# Reading an Antibody Interface on a Sigma Factor from *Streptomyces*

The target is a sigma factor from *Streptomyces*, possibly only one domain of it. Sigma factors guide bacterial RNA polymerase to promoters. Every structure and every outcome below is computed, resting on a model's own scoring of the interface, and nothing has been measured at the bench.

Target: MSAQSEDFDAFYTATHKRMVATVYAMTGDLVEAEDAVQEAYVRAWQRWDRLTRDDGDPLPWVRTVAMRLAISTWRRTRGRLLAHFRHGPARTCPNCPPTAWRC

The binder is an antibody Fv, a heavy variable domain (VH) paired with a light variable domain (VL). Residues are numbered sequentially along each chain, not by an antibody numbering scheme.

Starting design: VH: EVQLVESGGGLVQPGKSLKLSCEASGFKFSKSDMHWVRQAPGRGLESVAYIGKSGSSAKYADAVKGRFTVSRDNAKNLLFLQMNILKSEDTAMYYCARIKKKPIYWGQGTMVTVSS VL: DIQMTQSPSSLPASLGDRVTINCQASQDEDVVLNWYQQKPGKAPKLLIYYDTNLADGVPSRFSGSGSGRDSSFTISSLESEDIGSYYCQQEGDDPDTFGPGTKLEIK

The model does not settle on a placement for this design, so its contacts cannot be read. It is the first current lead. Each trial changes the current lead, and the changes are kept only if predicted binding improves.

## The first VL loop and the third VH loop

Trial 1 combines VH K28T with VL D30H + V31E + V32P. The VH position lies in the first VH loop (CDR-H1), the three VL positions in the first VL loop (CDR-L1). What the old residues touch is unknown, since the start has no reliable placement. Affinity for the target after K28T + D30H + V31E + V32P: improved, by the model's estimate. The four mutations become the new current lead. A placement now emerges in which VL H30 rests on target R43 and L69, VL E31 forms salt bridges with target R47 and R50, and VL P32 sits against target W61, T64 and V65. VH T28 makes no lasting contact. An acid among arginines is a plausible source of the gain, but the trial cannot divide credit among the four.

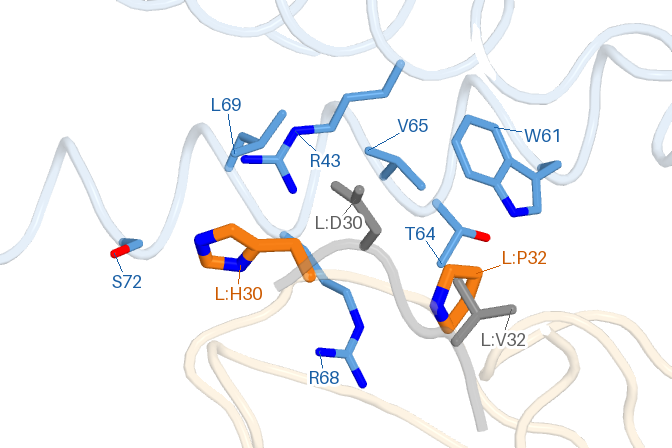
Close-up of VL D30H and V32P, with the old side chains in gray, the new ones in orange, and target residues R43, W61, T64, V65, R68, L69 and S72 in blue. Here and below, any dashes link polar atoms that lie close in one sampled model; the text goes by what most predictions agree on, which may be fewer bonds.

Trial 2 makes one mutation, VH I99E, in the third VH loop (CDR-H3). In the current lead, I99 has no lasting contact with the target. The predicted interaction between the target and the I99E variant benefits, and the mutation is carried forward. VH E99 now forms a salt bridge with target R53 and lies against target D54, while nearby VH K101 gains contact with target D55 and G56. A hydrogen bond from VL N53 to target R63 is lost. The likely reason is charge: a greasy side chain with no partner gives way to an acid that pairs with an arginine.

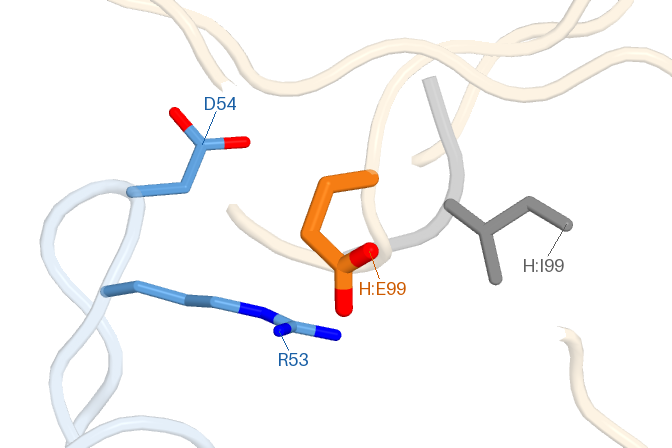
Close-up of VH I99E, with the old binder laid onto the new pose and target residues R53 and D54 drawn.

## The second loops of both chains

Trial 3 joins VH Y50T, in the second VH loop (CDR-H2), with VL Y50N + N53L in the second VL loop (CDR-L2) and VL D94E in the third (CDR-L3). VH Y50 hydrogen-bonds to target R53 and lies against it. VL Y50 covers target P60 and W61, and its backbone hydrogen-bonds to target T64. VL N53 grazes P60, R63 and T64, and VL D94 forms a salt bridge with R53. If Y50T + Y50N + N53L + D94E is applied to the binder, predicted binding will go down, so the current lead stays. VH T50 and VL E94 find no lasting partner, and VL L53 only brushes P60. VL N50 does hydrogen-bond to T64 and to the backbone of P60, but it no longer covers W61. Lost aromatic surface may contribute, though four mutations came together.

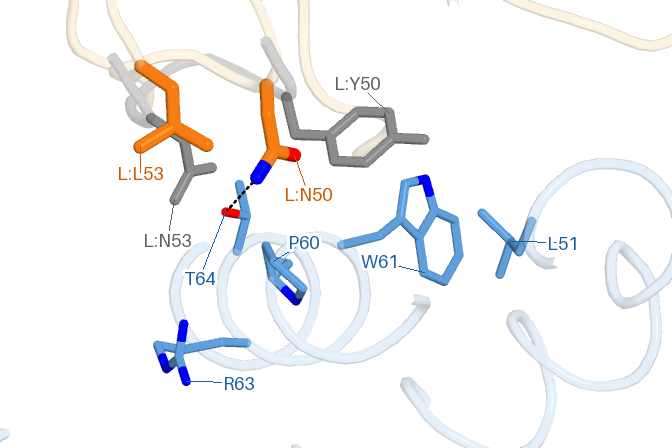
Close-up of VL Y50N and N53L, with target residues L51, P60, W61, R63 and T64 drawn.

Trial 4 applies VH K31Y + Y50D + K101Q and VL D51W. VH K31 just grazes target D54, and VH Y50 hydrogen-bonds to R53 and lies against it. VH K101 rests on D54, D55 and G56, while VL D51 touches T64 and forms a salt bridge with R68. In this model, K31Y + Y50D + K101Q + D51W appears to leave the binder much worse at binding the target, and the current lead is kept. The model gives no dependable placement, so no new contacts can be read. Two charged side chains near oppositely charged target residues, VH K101 and VL D51, are gone, which may matter, but the trial does not isolate either.

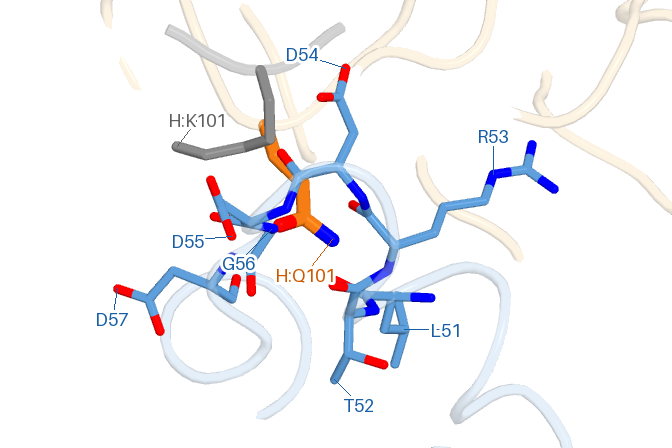
Close-up of VH K101Q, with the variant laid onto the earlier design's pose and target residues L51, T52, R53, D54, D55, G56 and D57 drawn.

## The VL surface over the tryptophan patch

Trial 5 tests VL Y49H alone. Y49 belongs to the framework, just before the second VL loop, and lies against target P60. Predicted affinity for the target after Y49H: reduced. The current lead stands. H49 has no lasting contact with the target. Histidine is smaller and more polar than tyrosine, and probably suits the nonpolar proline less well.

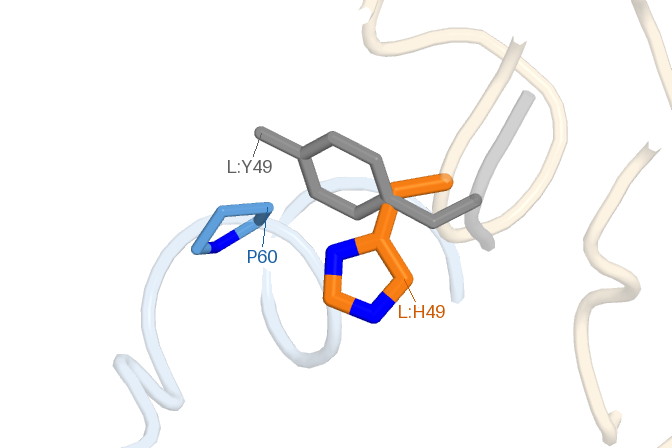
Close-up of VL Y49H, with target residue P60 drawn.

Trial 6 makes the single mutation VL P32I in the first VL loop, where P32 sits against target W61, T64 and V65. The predicted interaction between the target and the P32I variant suffers badly, and P32 is retained. No trustworthy placement remains. Isoleucine is also nonpolar, so loss of greasiness does not explain this. Proline's rigidity may help hold the loop, but the contacts cannot show it.

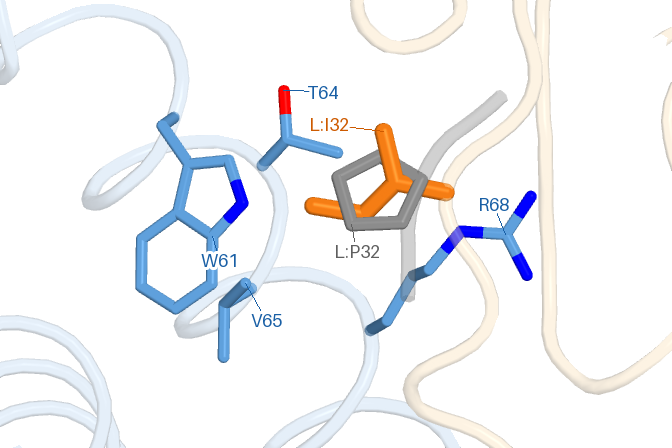
Close-up of VL P32I, with target residues W61, T64, V65 and R68 drawn.

Trial 7 changes the neighboring residue, VL E31G. E31 forms salt bridges with target R47 and R50, and its backbone hydrogen-bonds to R68. If E31G is applied to the binder, predicted binding will go down sharply, so E31 stays. The binder shifts on the target, G31 merely skims V65, and VH K101 loses its contact with D55. Glycine has no side chain to carry a charge, so the arginines lose their acidic partner, the most likely cause here.

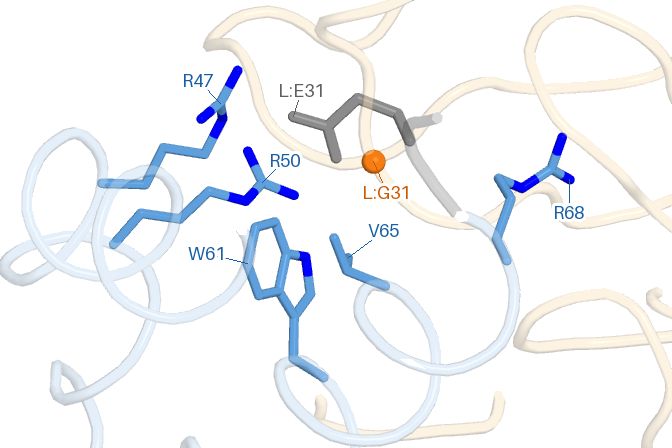
Close-up of VL E31G, with target residues R47, R50, W61, V65 and R68 drawn.

Trial 8 returns to the second VL loop with VL Y50D alone. Y50 covers target P60 and W61, and its backbone hydrogen-bonds to T64. In this model, Y50D appears to leave the binder far worse at binding the target, and Y50 is kept. The placement is no longer reliable. A small, charged side chain is a poor substitute for an aromatic ring beside proline and tryptophan, which probably explains the drop.

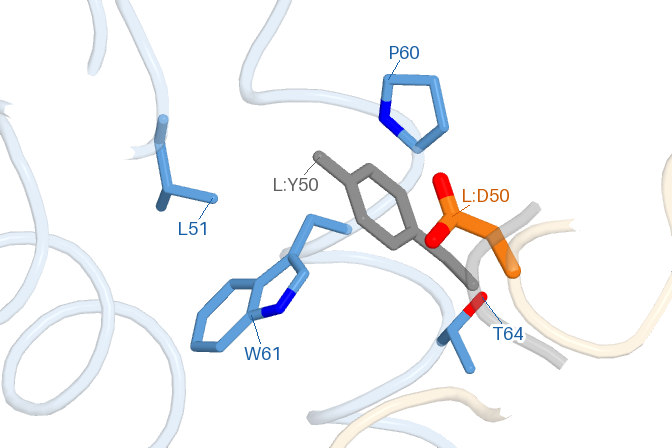
Close-up of VL Y50D, with target residues L51, P60, W61 and T64 drawn.

## The VH loops along the arginines

Trial 9 combines VH K31R + Y50Q + E99Y with VL D94W. VH K31 skims target D54, and VH Y50 hydrogen-bonds to R53 and lies against it. VH E99 and VL D94 both form salt bridges with R53, and E99 also touches D54. Predicted affinity for the target after K31R + Y50Q + E99Y + D94W: reduced. The current lead does not change. VH R31 skims D54 and D55, while VH Q50, VH Y99 and VL W94 make no lasting contact. Two acids facing R53 have been removed at once, a likely part of the loss, though their shares cannot be separated.

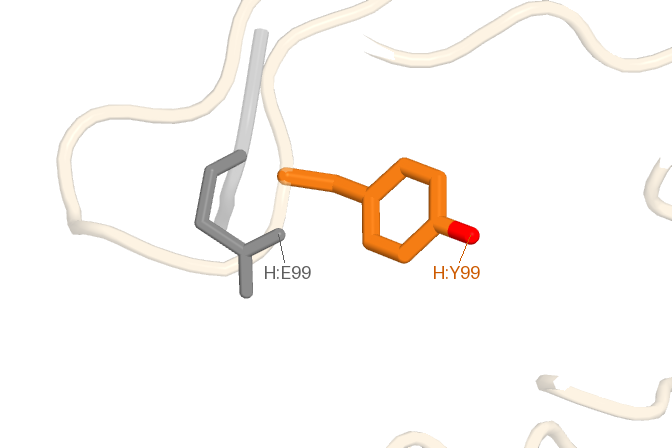
Close-up of VH E99Y, with the old binder laid onto the new pose and no target residue close enough to be drawn.

Trial 10 applies VH K53Y + K102F + I104L and VL T52S. The three VH residues, one in the second loop and two in the third, have no lasting target contact, and VL T52 only grazes target T64. The predicted interaction between the target and the K53Y + K102F + I104L + T52S variant benefits, and all four mutations enter the new current lead. The binder shifts. VH Y53 now lies against R53, and VH F102 covers R47, R50, L51 and W61, while VH L104 and VL S52 have no lasting contact. VH K31 gains contacts with R53 and D54, but VH E99 gives up its salt bridge with R53. Two new aromatic rings at the surface are the likeliest help, though the trial does not prove it.

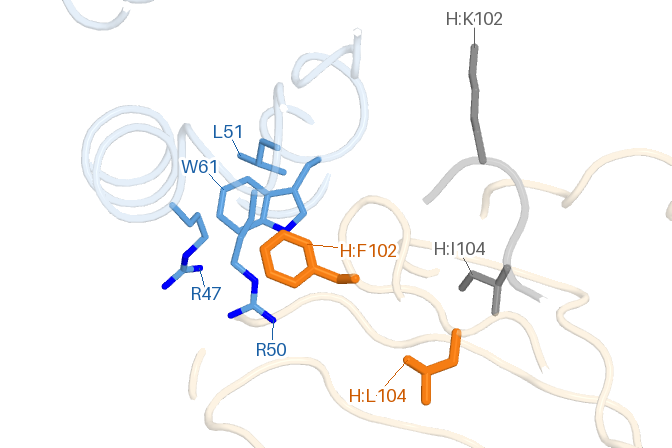
Close-up of VH K102F and I104L, with the old binder laid onto the new pose and target residues R47, R50, L51 and W61 drawn.

Trial 11 tests VH G52N alone, in the second VH loop. G52 has no lasting contact with the target. If G52N is applied to the binder, predicted binding will stay about flat, so the current lead is unchanged. N52 touches nothing lasting either, although VH R98 gains a salt bridge with target D54. A position facing no target residue has little to lose, which fits the result.

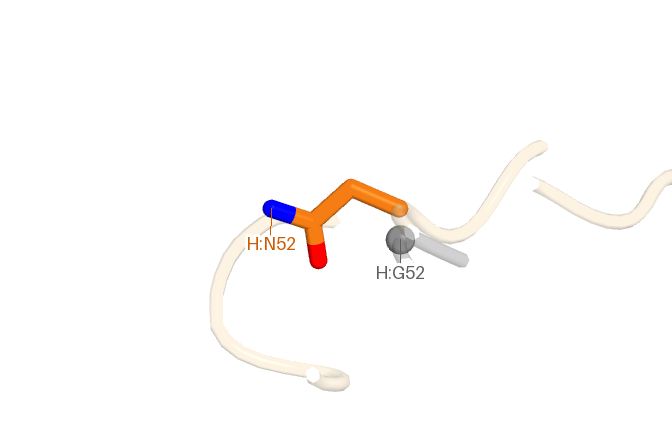
Close-up of VH G52N, with no target residue close enough to be drawn.

Trial 12 brings together VH Y53R + F102Y and VL H30E + E31N. VH Y53 lies against target R53, VH F102 covers R47, R50, L51 and W61, and VL H30 rests on R43 and L69. VL E31 forms a salt bridge with R47, and its backbone hydrogen-bonds to R68. In this model, Y53R + F102Y + H30E + E31N appears to leave the binder worse at binding the target, and the current lead is retained. VL E30 gains a salt bridge with R68 and a hydrogen bond to S72. Against that, VH R53 brings like charge close to target R53, VH Y102 loses its contacts, and VL N31 only skims R68. The lost salt bridge at VL 31 is one plausible cause among several.

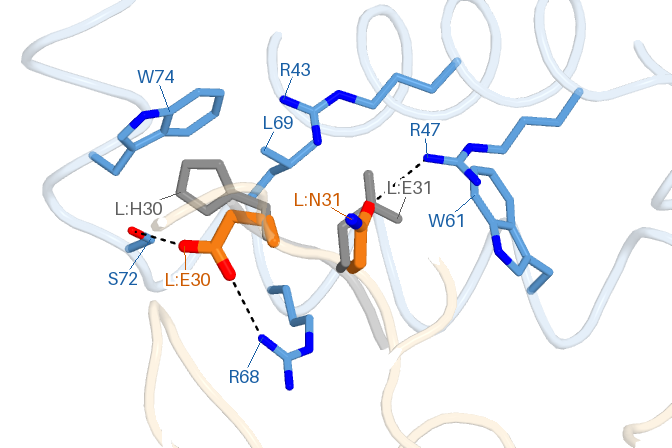
Close-up of VL H30E and E31N, with target residues R43, R47, W61, R68, L69, S72 and W74 drawn.

## Charge and aromatic surface across both chains

Trial 13 applies VH D33E + E99G and VL E29S + E31K. VH D33 forms salt bridges with target R50 and R53, and VH E99 forms one with R50. The backbone of VL E29 hydrogen-bonds to R43. VL E31 pairs with R47 and, through its backbone, with R68. Predicted affinity for the target after D33E + E99G + E29S + E31K: greatly reduced. The current lead stays. VH E33 keeps both salt bridges, but VH G99 touches nothing lasting and VL S29 only grazes R43. VL K31 places a positive charge near R47, where repulsion probably adds to the loss of the acid.

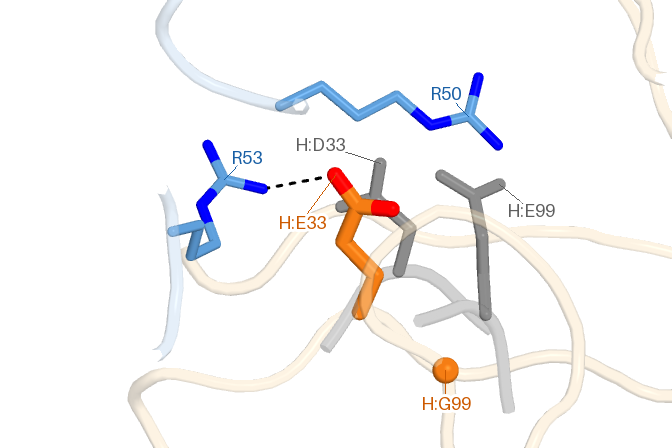
Close-up of VH D33E and E99G, with target residues R50 and R53 drawn.

Trial 14 combines VH F102Q with VL H30K + D51S + N53L. VH F102 covers target R47, R50, L51 and W61, and VL H30 rests on R43 and L69. VL D51 touches T64 and R68 and forms a salt bridge with R68, while VL N53 grazes T64. The predicted interaction between the target and the F102Q + H30K + D51S + N53L variant suffers severely, and none of these mutations is kept. Without a dependable placement, the new contacts are unknown. Losing an aromatic ring and an acid together may account for much of it, but no single mutation can be blamed.

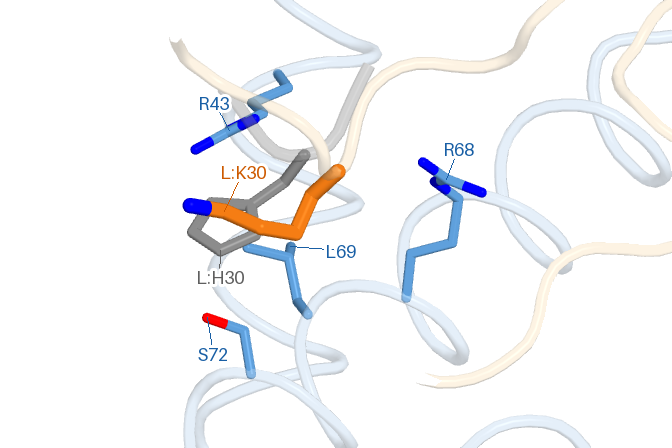
Close-up of VL H30K, with target residues R43, R68, L69 and S72 drawn.

Trial 15 makes one mutation, VH Y50F. In the current lead, Y50 lies against target R50. If Y50F is applied to the binder, predicted binding will stay about flat, so Y50 remains. F50 lies against R50 just as Y50 does. The two differ only by a hydroxyl group, which appears dispensable here while the ring is kept.

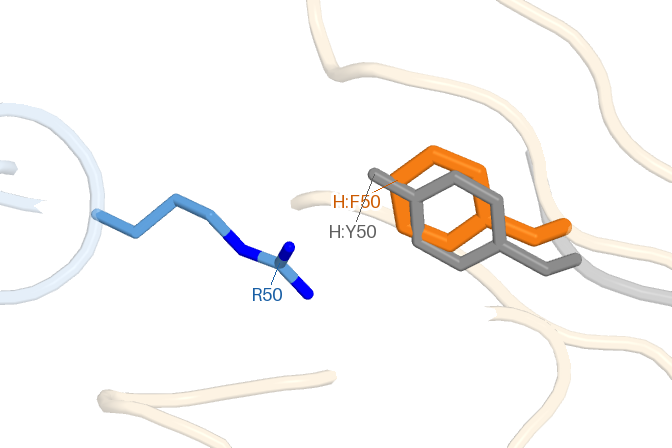
Close-up of VH Y50F, with target residue R50 drawn.

Trial 16 joins VH T28I + F102L with VL E29L + D94E. VH T28 skims target D54, and VH F102 covers R47, R50, L51 and W61. The backbone of VL E29 hydrogen-bonds to R43, and VL D94 forms a salt bridge with R50. In this model, T28I + F102L + E29L + D94E appears to leave the binder worse at binding the target, and the current lead holds. VH L102 still covers R50, L51 and W61 but not R47, and VL E94 keeps the salt bridge. The VL L29 backbone bonds to R68 instead of R43, and VH I28 has no lasting contact. Leucine's smaller, non-aromatic side chain may cover less surface, but the cause is not isolated.

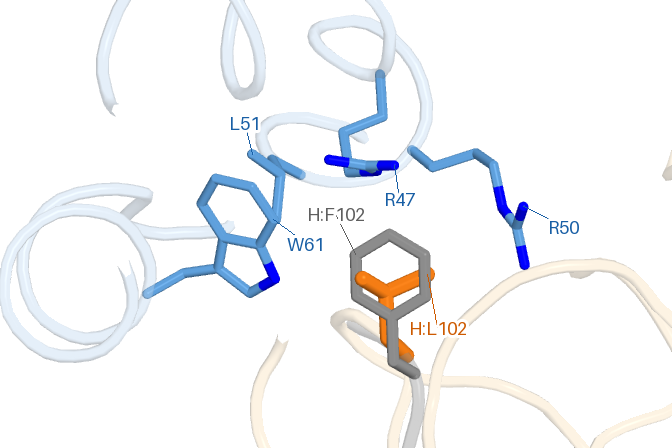
Close-up of VH F102L, with target residues R47, R50, L51 and W61 drawn.

Trial 17 applies VH Y53D and VL E31Y + D51S + D94E. VH Y53 lies against target R53. VL E31 pairs with R47 and, through its backbone, with R68. VL D51 touches T64 and R68 and forms a salt bridge with R68, and VL D94 forms one with R50. Predicted affinity for the target after Y53D + E31Y + D51S + D94E: greatly reduced. The current lead is unchanged. The model offers no reliable placement to read. Two acids that paired with arginines, VL E31 and D51, are gone, a probable but unseparated part of the loss.

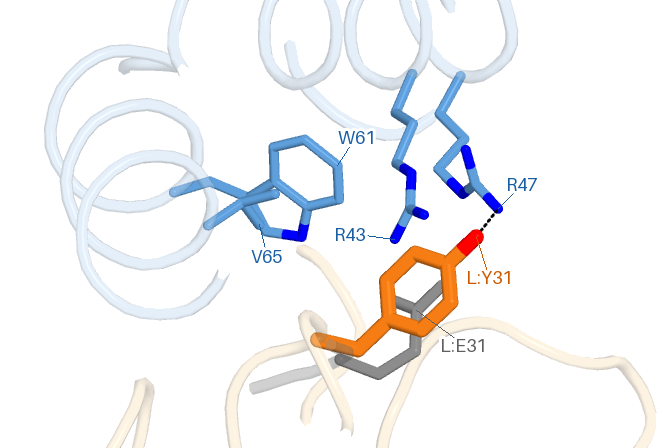
Close-up of VL E31Y, with target residues R43, R47, W61 and V65 drawn.

## The finished interface and what the target wants

The best design overall is the one formed in Trial 10. It is predicted to bind far better than the start, and the model places it with confidence.

Final design: VH: EVQLVESGGGLVQPGKSLKLSCEASGFTFSKSDMHWVRQAPGRGLESVAYIGYSGSSAKYADAVKGRFTVSRDNAKNLLFLQMNILKSEDTAMYYCAREKKFPLYWGQGTMVTVSS VL: DIQMTQSPSSLPASLGDRVTINCQASQDEHEPLNWYQQKPGKAPKLLIYYDSNLADGVPSRFSGSGSGRDSSFTISSLESEDIGSYYCQQEGDDPDTFGPGTKLEIK

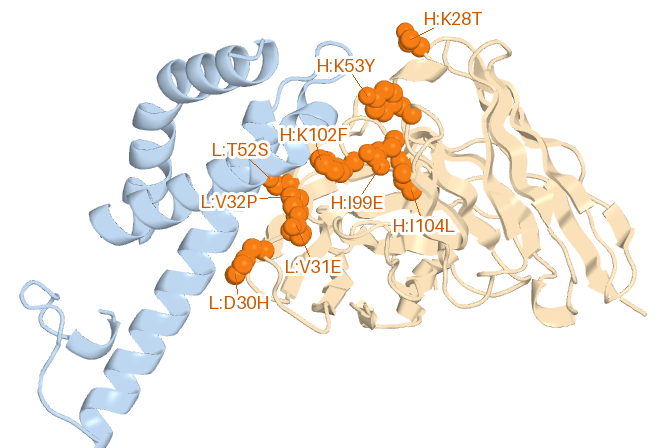
The whole final complex, with the target in pale blue, the binder in pale orange, and the side chains that differ from the start as orange spheres.

This target presents a helical face rich in arginine, beside a patch formed by P60, W61, T64 and V65. The predictions favor a binder that answers the first with acids and the second with nonpolar and aromatic surface.

The clearest lesson about charge is VL 31. Glutamate is favored there: glycine alone costs a great deal, and asparagine, lysine and tyrosine all appear in groups that fall. An acid is also favored at VH 99, where glutamate alone improves on isoleucine. Aspartate at VL 51 and VL 94 and an acid at VH 33 fit the same pattern, but were tested only in groups. Glutamate at VL 94 keeps the salt bridge in one group and loses it in another.

Over the tryptophan patch, the predictions favor tyrosine at VL 50 and VL 49, and proline at VL 32, where even nonpolar isoleucine fails. At VH 102, phenylalanine is the best choice seen, more tentatively, since its replacements always came with other mutations. VH 50 accepts either tyrosine or phenylalanine, and VH 52 tolerates change.

What to avoid follows from this: removing acids that face arginines, adding positive charge beside them, and putting small or polar side chains where a ring covers P60 or W61. Lysine is not excluded everywhere, since VH K31 and K101 both make contacts near the target's 53 to 56 loop. Histidine at VL 30 looks suitable, but its alternatives were never tested alone.